The target is an HMA (heavy-metal-associated) domain-containing protein from Cytophagales, and the sequence used here may be just one domain of it.

Target sequence: MDKQIKFKTNVKCGACVAGITPAMDNLKAKHWEVDLTSPDRILTVQGEIKPEEIKAALDRSGYKGESI

The site centers on target C13 and the helix that begins at G14, flanked by loops bearing K12, L36, T37, R41, Y63 and K64. The binder is an antibody Fv, numbered sequentially along each chain.

Starting design: VH: QVQLLESGGKLVKPGGSLRLSCAASGFTGSSIGDIWIRQAPGKGLEWISYINKDGSYTIYADSLMGRFTISRDNAKNSLYLQMNSLRTEDTAVYYCARDDLYYNSNSGPSPYSRHWGQGTLVTVSS VL: DIVMTQSPLSLPVTPGEPASISCRSSQSDDDGDGVDELEWYLQKPGQSPQLLIYLASRRASGVPDRFSGSGSGTDFTLKISRVEAEDAGVYYCMQYDDLRMTFGGGTKVEIK

Modelled complex:
Amino acid sequence: MDKQIKFKTNVKCGACVAGITPAMDNLKAKHWEVDLTSPDRILTVQGEIKPEEIKAALDRSGYKGESI
Amino acid sequence: QVQLLESGGKLVKPGGSLRLSCAASGFTGSSIGDIWIRQAPGKGLEWISYINKDGSYTIYADSLMGRFTISRDNAKNSLYLQMNSLRTEDTAVYYCARDDLYYNSNSGPSPYSRHWGQGTLVTVSS
Amino acid sequence: DIVMTQSPLSLPVTPGEPASISCRSSQSDDDGDGVDELEWYLQKPGQSPQLLIYLASRRASGVPDRFSGSGSGTDFTLKISRVEAEDAGVYYCMQYDDLRMTFGGGTKVEIK
């Protein structure tokens, strides 16, 4: 199965997802998505991506996240 | 090309019910979900409701007091608004809108966009 | 509940002149890291609203660079560096509260 990493985030809306998209796309993950209906705004990333790279992408976009 | 088209607006008496439809076409990108927004004649914009892409999560403006229900049929690419117990204050043009997280223009990656239909007029009057 | 207050209500502008529209929110929607979920919309006469600015300062696709958004917290500004005739219409700010949306009352820009 594909490896996946989940992050709690403060991404709050559709426009916020667009805000992180440039940095997240640069990770070259197989797939990523945010569940805005979850209380923790869960970001899921699939592929060989280090948690540190995901956190850096969120930070560059002005958002916060923690690996779970 | 992307398009949203509302239909079903008409004259209804107070206390009546009406169902609006929104037909979507041409969308190939990702979306978080769909919304209904209304605009009373000569007034501003008022958000009504949100539904996520698989229809499992809905929210409503508190001012509706449970009288409206948003739904979708993804097989038909359609969004609906069921309006019950209509009041004269519900008179408005009703718009549907959908975000497009990967909207693409002619010359490279595009940022975010939100697409709106042209609106359908609901008149609630005696 | 969030209340969005726009000023001015009406703004007559001479073509080629700058315009500035203010939007004040009754409460901040950011989480203390400076990300503001504020949008600006233009509704031209007889048309549906169109997105101009998202995240307070980012231009939506196809929006000319004469439009700029700024501000943070509860105070936001839309500026048009050189107003053109096609810019006439009603401008709305909007702020998210979670997935809920609250619009301002609108600012009517008229070309003199």
């Amino acid at each position: 199965m594909d490896k996946q990493i989940k992050f709690k985030t403060n991404v709050k809306c559709g426009a916020c997802v667009a805000g992180i998209t440039p940095a997240m796309d640069n990770l070259k993950a197989k797939h990523w998505e945010v569940d805005l209906t979850s209380p923790d705004r869960i970001l899921t990333v699939q592929g060989e991506i280090k948690p540190e790279e995901i956190k850096a992408a969120l930070d560059r976009s002005g958002y916060k996240g923690e690996s779970i | 090309q992307v398009q949203l088209l509302e239909s079903g607006g008409k004259l209804v008496k107070p206390g009546g019910s009406l169902r609006l439809s929104c037909a979507a076409s041409g969308f190939t990108g990702s979306s978080i979900g769909d919304i209904w927004i209304r605009q009373a004649p000569g007034k501003g914009l008022e958000w009504i409701s949100y539904i996520n892409k698989d229809g499992s999560y809905t929210i409503y403006a508190d001012s509706l007091m449970g009288r409206f229900t948003i739904s979708r049929d993804n097989a038909k690419n359609s969004l609906y608004l069921q309006m019950n117990s209509l009041r004269t204050e519900d008179t408005a043009v009703y718009y549907c809108a959908r975000d497009d997280l990967y909207y693409n223009s002619n010359s490279g990656p595009s940022p975010y966009s939100r697409h709106w239909g042209q609106g359908t007029l609901v008149t609630v009057s005696s | 509940d969030i209340v969005m207050t726009q000023s001015p209500l009406s703004l007559p502008v001479t073509p080629g002149e700058p315009a500035s529209i203010s939007c004040r929110s009754s409460q901040s929607d950011d989480d203390g890291d400076g990300v503001d979920e504020l949008e600006w919309y233009l509704q031209k006469p007889g048309q549906s609203p169109q997105l101009l600015i998202y995240l307070a300062s980012r231009r939506a696709s196809g929006v000319p660079d004469r439009f700029s958004g700024s501000g943070s917290g509860t105070d936001f500004t839309l500026k048009i560096s050189r107003v053109e005739a096609e810019d006439a219409g009603v401008y709305y700010c909007m702020q998210y509260d979670d997935l809920r949306m609250t619009f301002g009352g609108g600012t009517k820009v008229e070309i003199k």

All structures and outcomes here are computed, so the effects on binding are predictions that no experiment has tested. Each trial alters the incumbent, the highest-ranked design up to that point, and is compared with it.

Trial 1 changes light-chain G to W at position 32, a CDR-L1 glycine with no consistent contact with the target. The variant ranks worse. The model cannot place it with confidence, so contacts offer no explanation, though this loop may have trouble accommodating so large a ring.

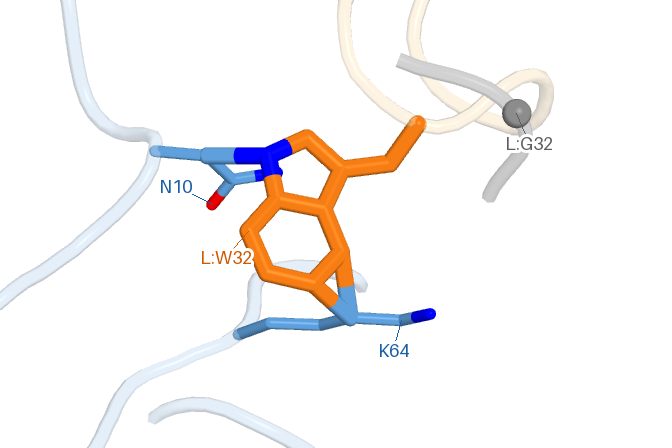
Light-chain G to W at position 32 is shown with target N10 and K64, with the old side chain gray, the new one orange and target residues blue. Throughout, dashed lines are the polar contacts of just the one model drawn; the discussion ignores those that don't recur across predictions.

Trial 2 changes light-chain G to M at position 34, another CDR-L1 glycine without a regular partner. The ranking is essentially unchanged, and the incumbent stays. The methionine rests against target G62, but light-chain D33 loses touch with target K64, so gain and loss may cancel.

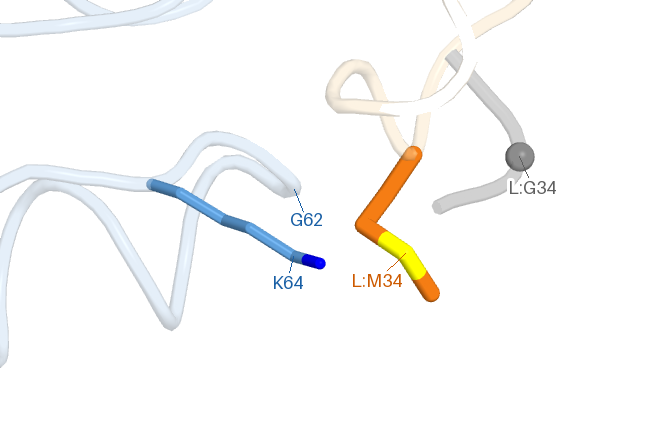
Light-chain G to M at position 34 is shown with target G62 and K64.

In trial 3, light-chain D becomes S at position 98 in CDR-L3, where the aspartate forms a salt bridge with target R41. By the model, this design is less likely to bind. Its pose is uncertain, but a short, neutral serine plausibly gives up the charge pair and supplies nothing in return.

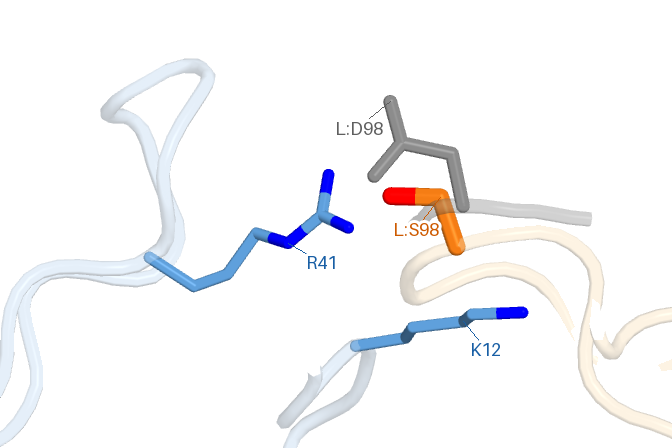
Light-chain D to S at position 98 is shown with target K12 and R41.

Trial 4 changes light-chain E to F at position 37. This CDR-L1 glutamate lies against target K12, C13 and C16. The result ranks worse, and no reliable binding arrangement emerges. A rigid phenyl ring may fit poorly where a flexible, polar side chain met the cysteines.

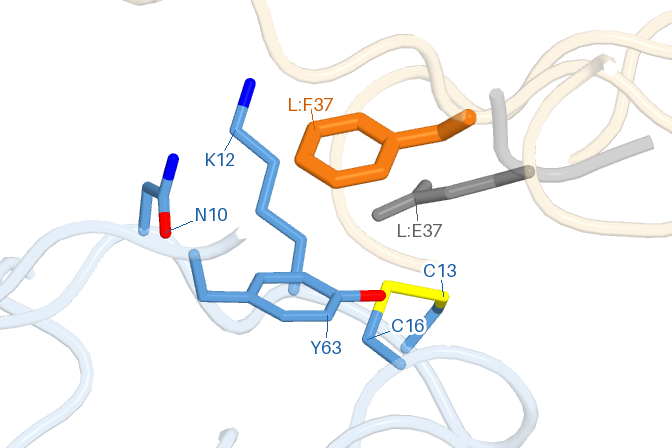
Light-chain E to F at position 37 is shown with target N10, K12, C13, C16 and Y63.

Trial 5 changes light-chain D to W at position 98, replacing the salt-bridge partner of target R41. The variant ranks level with the incumbent and is not kept. The tryptophan hydrogen-bonds to the backbone of target L36 and leans on T37. Unlike serine, it appears to repay the lost charge pair with contacts of its own.

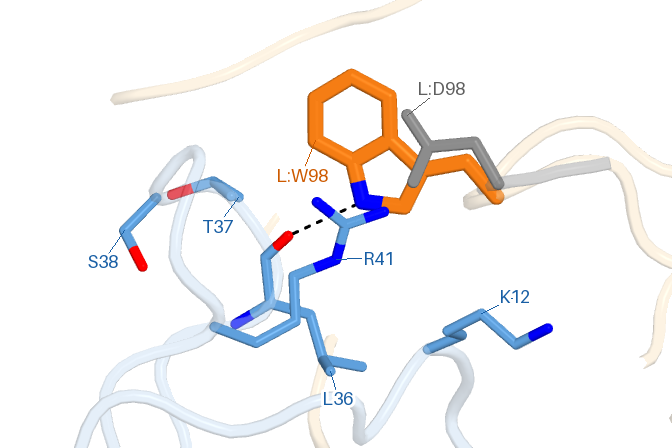
Light-chain D to W at position 98 is shown with target K12, L36, T37, S38 and R41.

Trial 6 changes heavy-chain Y to K at position 102, a CDR-H3 residue with no lasting hold on the target. The ranking hardly moves, so the tyrosine stays. The lysine only grazes target T21 and D25. Heavy-chain Y103 gains contact with target W32 while light-chain D33 leaves target K64, which looks like an even trade.

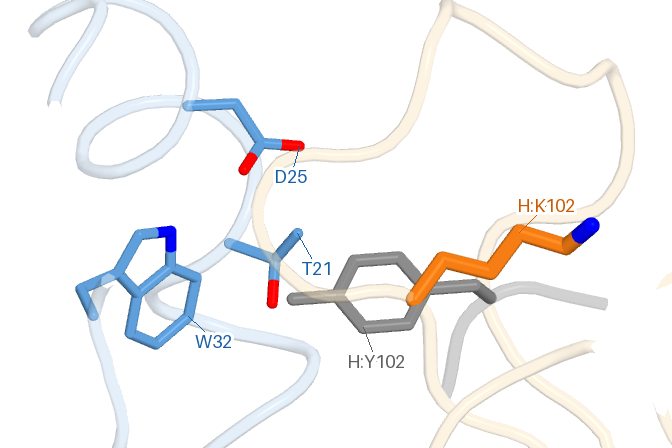
Heavy-chain Y to K at position 102 is shown with target T21, D25 and W32.

In trial 7, heavy-chain Y becomes H at position 112 in CDR-H3, where the tyrosine covers target G14, A15 and A18. This design ranks worse and has no dependable pose. Glycine and alanine leave a flat patch on a helix, and the smaller, more polar histidine probably covers it less well.

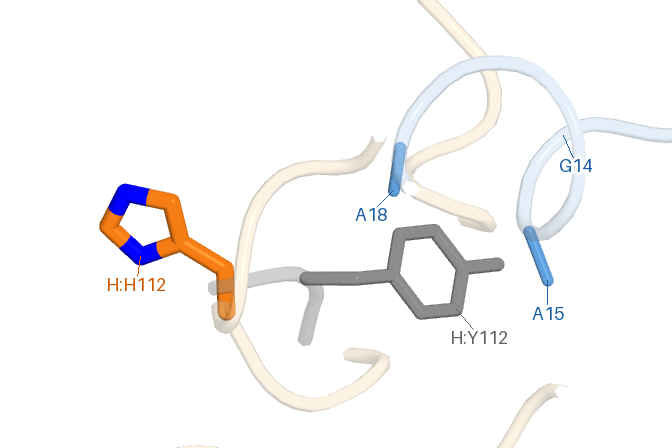
Heavy-chain Y to H at position 112 is shown with target G14, A15 and A18, the variant laid onto the earlier pose.

Trial 8 combines heavy-chain Y to I at position 103 with three light-chain changes: G to W at position 32, E to N at position 37 and Y to W at position 96. The old Y103 and G32 have no regular partners, E37 meets target K12, C13 and C16, and Y96 in CDR-L3 touches target C13. The combination ranks better and becomes the incumbent.

Light-chain W32 now lies against target T9, N10 and K64, with a backbone hydrogen bond to N10. Light-chain W96 keeps the contact with target C13, N37 only brushes that cysteine, and D33 lets go of target K64. Heavy-chain I103 just reaches target D25. The new tryptophan at position 32 adds the most visible contacts, yet it ranked worse alone in trial 1. It may need its companions, and this trial cannot divide the credit.

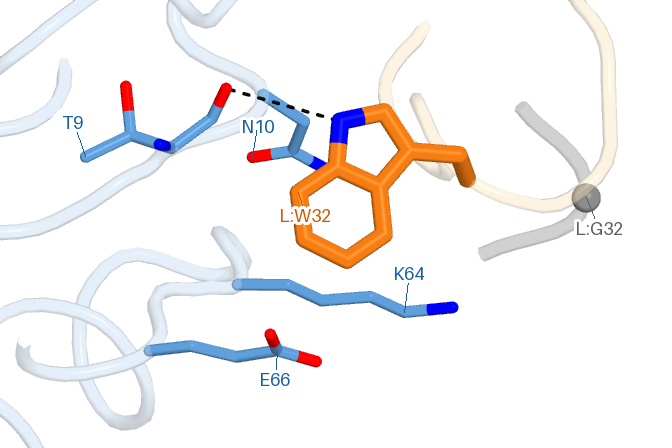
Light-chain G to W at position 32 is shown with target T9, N10, K64 and E66, the old binder laid onto the new pose.

Trial 9 again changes light-chain G to M at position 34, where the glycine now lightly touches target N10. The model finds this variant far more likely to bind, and it takes over as incumbent. The methionine itself only skims N10. Light-chain V35 gains contact with target K12, while light-chain D29 loses a salt bridge to K12, light-chain Y54 leaves target A15, and heavy-chain I32 leaves target L36. These shifts do not explain so large a gain. Since the same change was neutral in trial 2, it may help by shaping the loop once light-chain W32 and its companions are present.

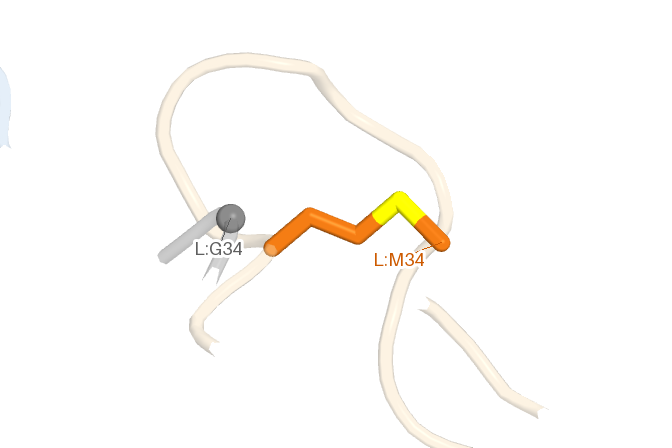
Light-chain G to M at position 34 is shown, with no target residue near enough to draw.

Trial 10 changes light-chain D to E at position 98, lengthening the acid paired with target R41. The design ranks worse. The salt bridge survives, so the contacts give no clear cause. The extra methylene may add flexibility or strain the pairing without supplying the new contacts that tryptophan did.

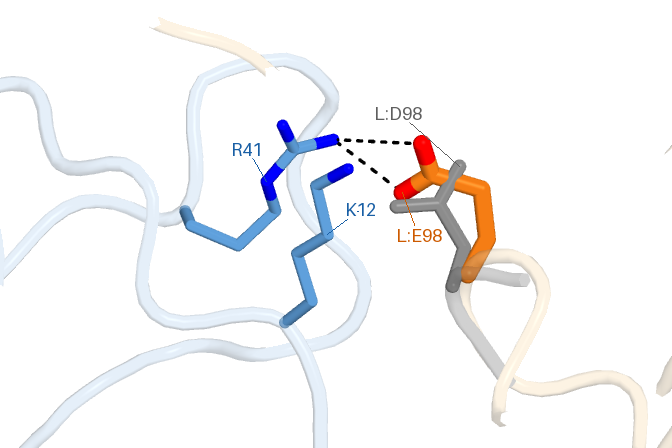
Light-chain D to E at position 98 is shown with target K12 and R41.

In trial 11, light-chain W becomes Q at position 32. The tryptophan by now spans target K8 to N10 and K64 to E66, with its backbone hydrogen bond to N10. Binding becomes less likely, by the model. Glutamine finds no stable partner and the pose shifts. Light-chain D33 and V35 lose target K12 and heavy-chain Y112 loses target G14, although heavy-chain I32 and light-chain Y54 regain their earlier contacts. The broad indole ring seems to anchor the loop in a way that a narrow amide cannot.

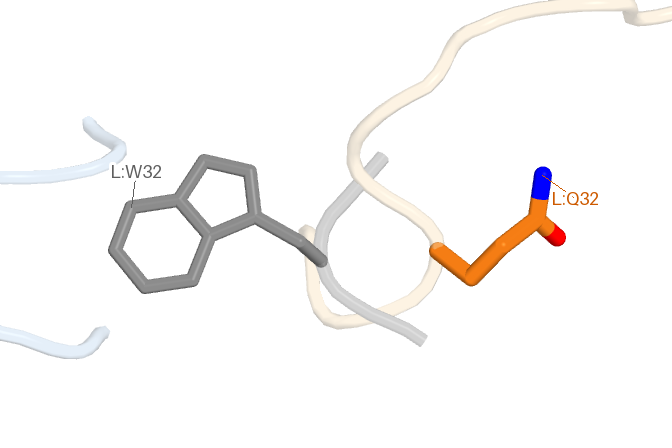
Light-chain W to Q at position 32 is shown with the old binder laid onto the new pose and no target residue near enough to draw.

Trial 12 changes heavy-chain R to M at position 114, a CDR-H3 residue that does not regularly meet the target. The variant ranks better and is the new incumbent. Methionine makes no consistent contact either, but heavy-chain I32 returns to target L36 and heavy-chain L101 settles against target G14. The benefit is probably indirect, perhaps through the way the base of CDR-H3 supports the loop.

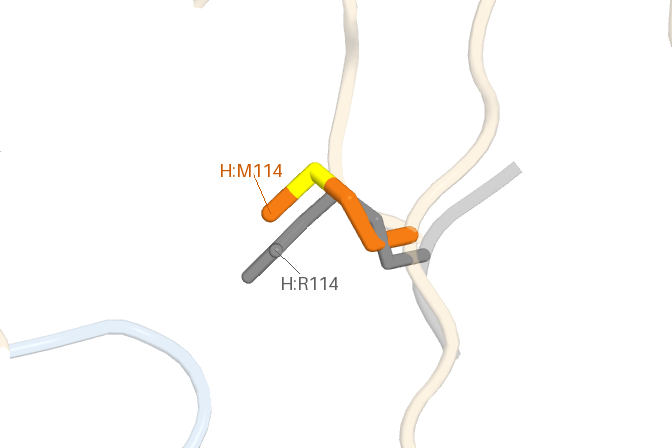
Heavy-chain R to M at position 114 is shown, with no target residue near enough to draw.

Trial 13 changes light-chain L to P at position 55 in CDR-L2, where leucine sits against target A15. This design ranks far worse. Proline still touches A15, but both heavy-chain contacts gained in trial 12 disappear, as does a backbone hydrogen bond between light-chain D33 and target K12. Proline restricts the backbone and lacks an amide hydrogen, so it may distort the loop and unsettle the wider interface.

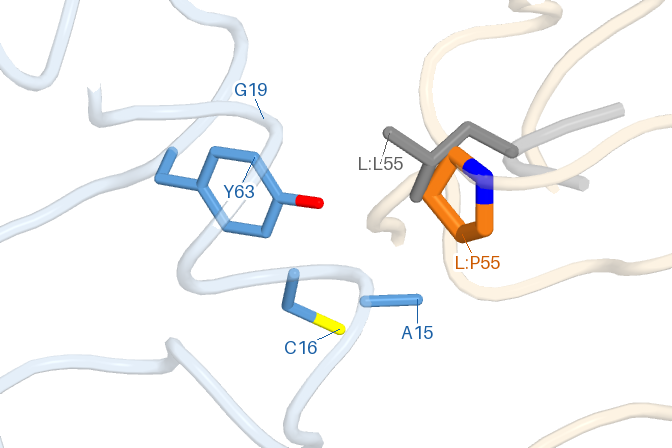
Light-chain L to P at position 55 is shown with target A15, C16, G19 and Y63.

In trial 14, light-chain L becomes D at position 99, a CDR-L3 residue nestled against target L36 and T37. By the model, the variant is far less likely to bind. Aspartate makes only glancing contact with target K12 and R41. Heavy-chain I32 also loses target G14, and light-chain V35 and N37 lose target N10 and C16, respectively. Nearby positive charges apparently cannot compensate for the lost hydrophobic contact.

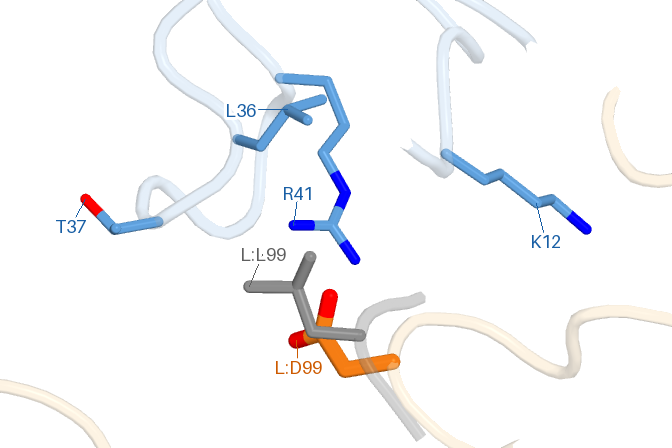
Light-chain L to D at position 99 is shown with target K12, L36, T37 and R41.

Trial 15 makes four heavy-chain changes: I to L at position 32, Y to F at position 57, S to Y at position 105 and Y to N at position 112. Beforehand, I32 in CDR-H1 touches target G14 and L36, Y57 in CDR-H2 meets T37, S105 grazes D25, and Y112 covers G14, A15 and A18. The combination ranks far worse. Heavy-chain L32 keeps only target G14, F57 retains T37, and neither Y105 nor N112 holds a contact. Uncovering the helix is a plausible cause, consistent with trial 7, but no single change can be assigned the blame.

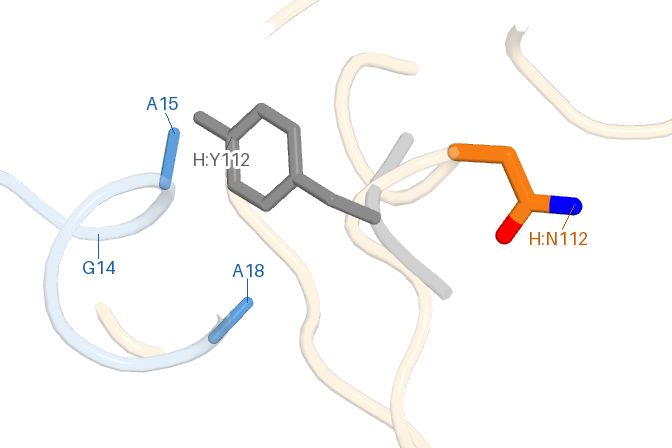
Heavy-chain Y to N at position 112 is shown with target G14, A15 and A18.

Trial 16 changes light-chain W to D at position 32, exchanging the ring that spans target K8 to N10 and K64 to E66 for a small acid. It ranks far worse. The aspartate keeps only a backbone hydrogen bond, now to target K64, and light-chain V35 and N37 slip away from target N10 and C16. Despite the lysines, this patch seems to reward surface coverage more than opposite charge.

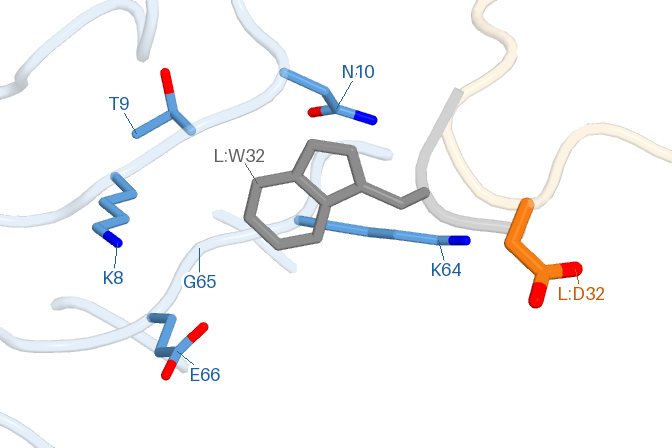
Light-chain W to D at position 32 is shown with target K8, T9, N10, K64, G65 and E66.

Trial 17 changes light-chain W to G at position 32, restoring the original residue and removing the side chain from the same patch. The model makes this design far less likely to bind. Glycine only brushes target K64, light-chain D33 loses its bond to target K12, and V35 loses target N10 and K12. Light-chain D29 regains its salt bridge to target K12 and L55 reaches target C16, evidently without making up the loss. This reversal isolates the tryptophan: unhelpful in the starting design, it is important in this one.

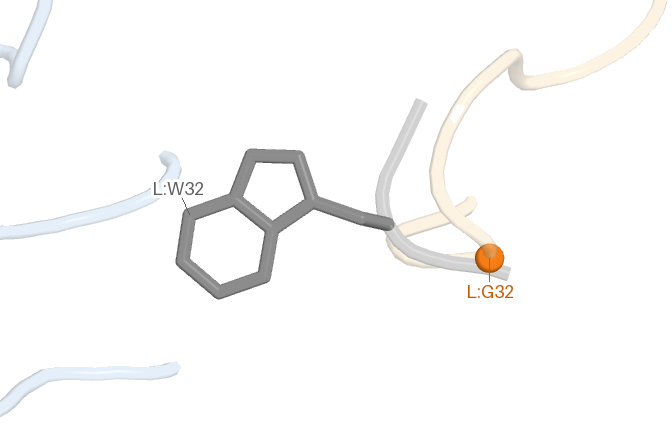
Light-chain W to G at position 32 is shown with the old binder laid onto the new pose and no target residue near enough to draw.

Trial 18 changes heavy-chain I to V at position 103, where isoleucine lightly touches target V17, T21, D25 and W32. The two designs rank about equally, and the incumbent stays. Valine rests on target T21, suggesting that either branched side chain serves at this edge of the site.

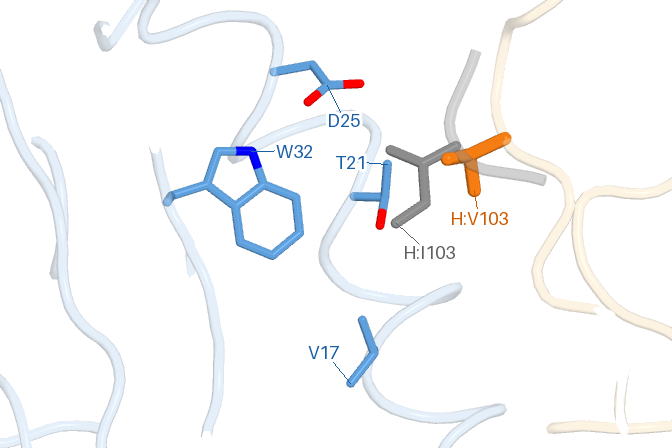
Heavy-chain I to V at position 103 is shown with target V17, T21, D25 and W32.

The best design overall is the one from trial 12, which ranks far better than the start and has a confidently predicted interface. It carries heavy-chain I103 and M114 together with light-chain W32, M34, N37 and W96.

Final design: VH: QVQLLESGGKLVKPGGSLRLSCAASGFTGSSIGDIWIRQAPGKGLEWISYINKDGSYTIYADSLMGRFTISRDNAKNSLYLQMNSLRTEDTAVYYCARDDLYINSNSGPSPYSMHWGQGTLVTVSS VL: DIVMTQSPLSLPVTPGEPASISCRSSQSDDDWDMVDNLEWYLQKPGQSPQLLIYLASRRASGVPDRFSGSGSGTDFTLKISRVEAEDAGVYYCMQWDDLRMTFGGGTKVEIK

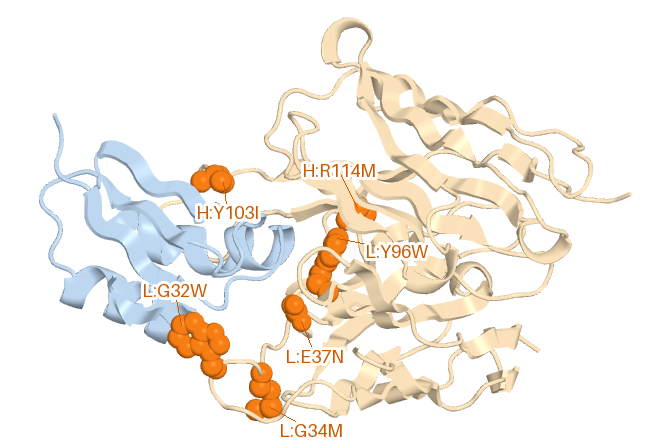
The whole final complex is shown with the target pale blue, the binder pale orange and the side chains that differ from the start as orange spheres.

The predictions favor a binder that covers this target's shallow surfaces with broad or hydrophobic side chains. Light-chain position 32 wants tryptophan across target K8 to N10 and K64 to E66, provided the accompanying changes are present. Heavy-chain position 112 favors tyrosine over the flat helix face at target G14, A15 and A18, with light-chain L55 beside A15. Light-chain position 99 favors leucine against target L36 and T37, a loop also held by heavy-chain I32 and Y57. Light-chain N37 and W96 sit at the target's cysteines, though their separate contributions are unknown.

Charge is favored at a specific place, light-chain D98 opposite target R41, where glutamate and serine rank worse and tryptophan only breaks even in the starting design. Methionines at light-chain position 34 and heavy-chain position 114 appear to help indirectly, the former only in the altered design. The predictions argue against small or polar replacements for the two anchoring rings, an acid at light-chain position 99, proline at light-chain position 55 and phenylalanine at light-chain position 37.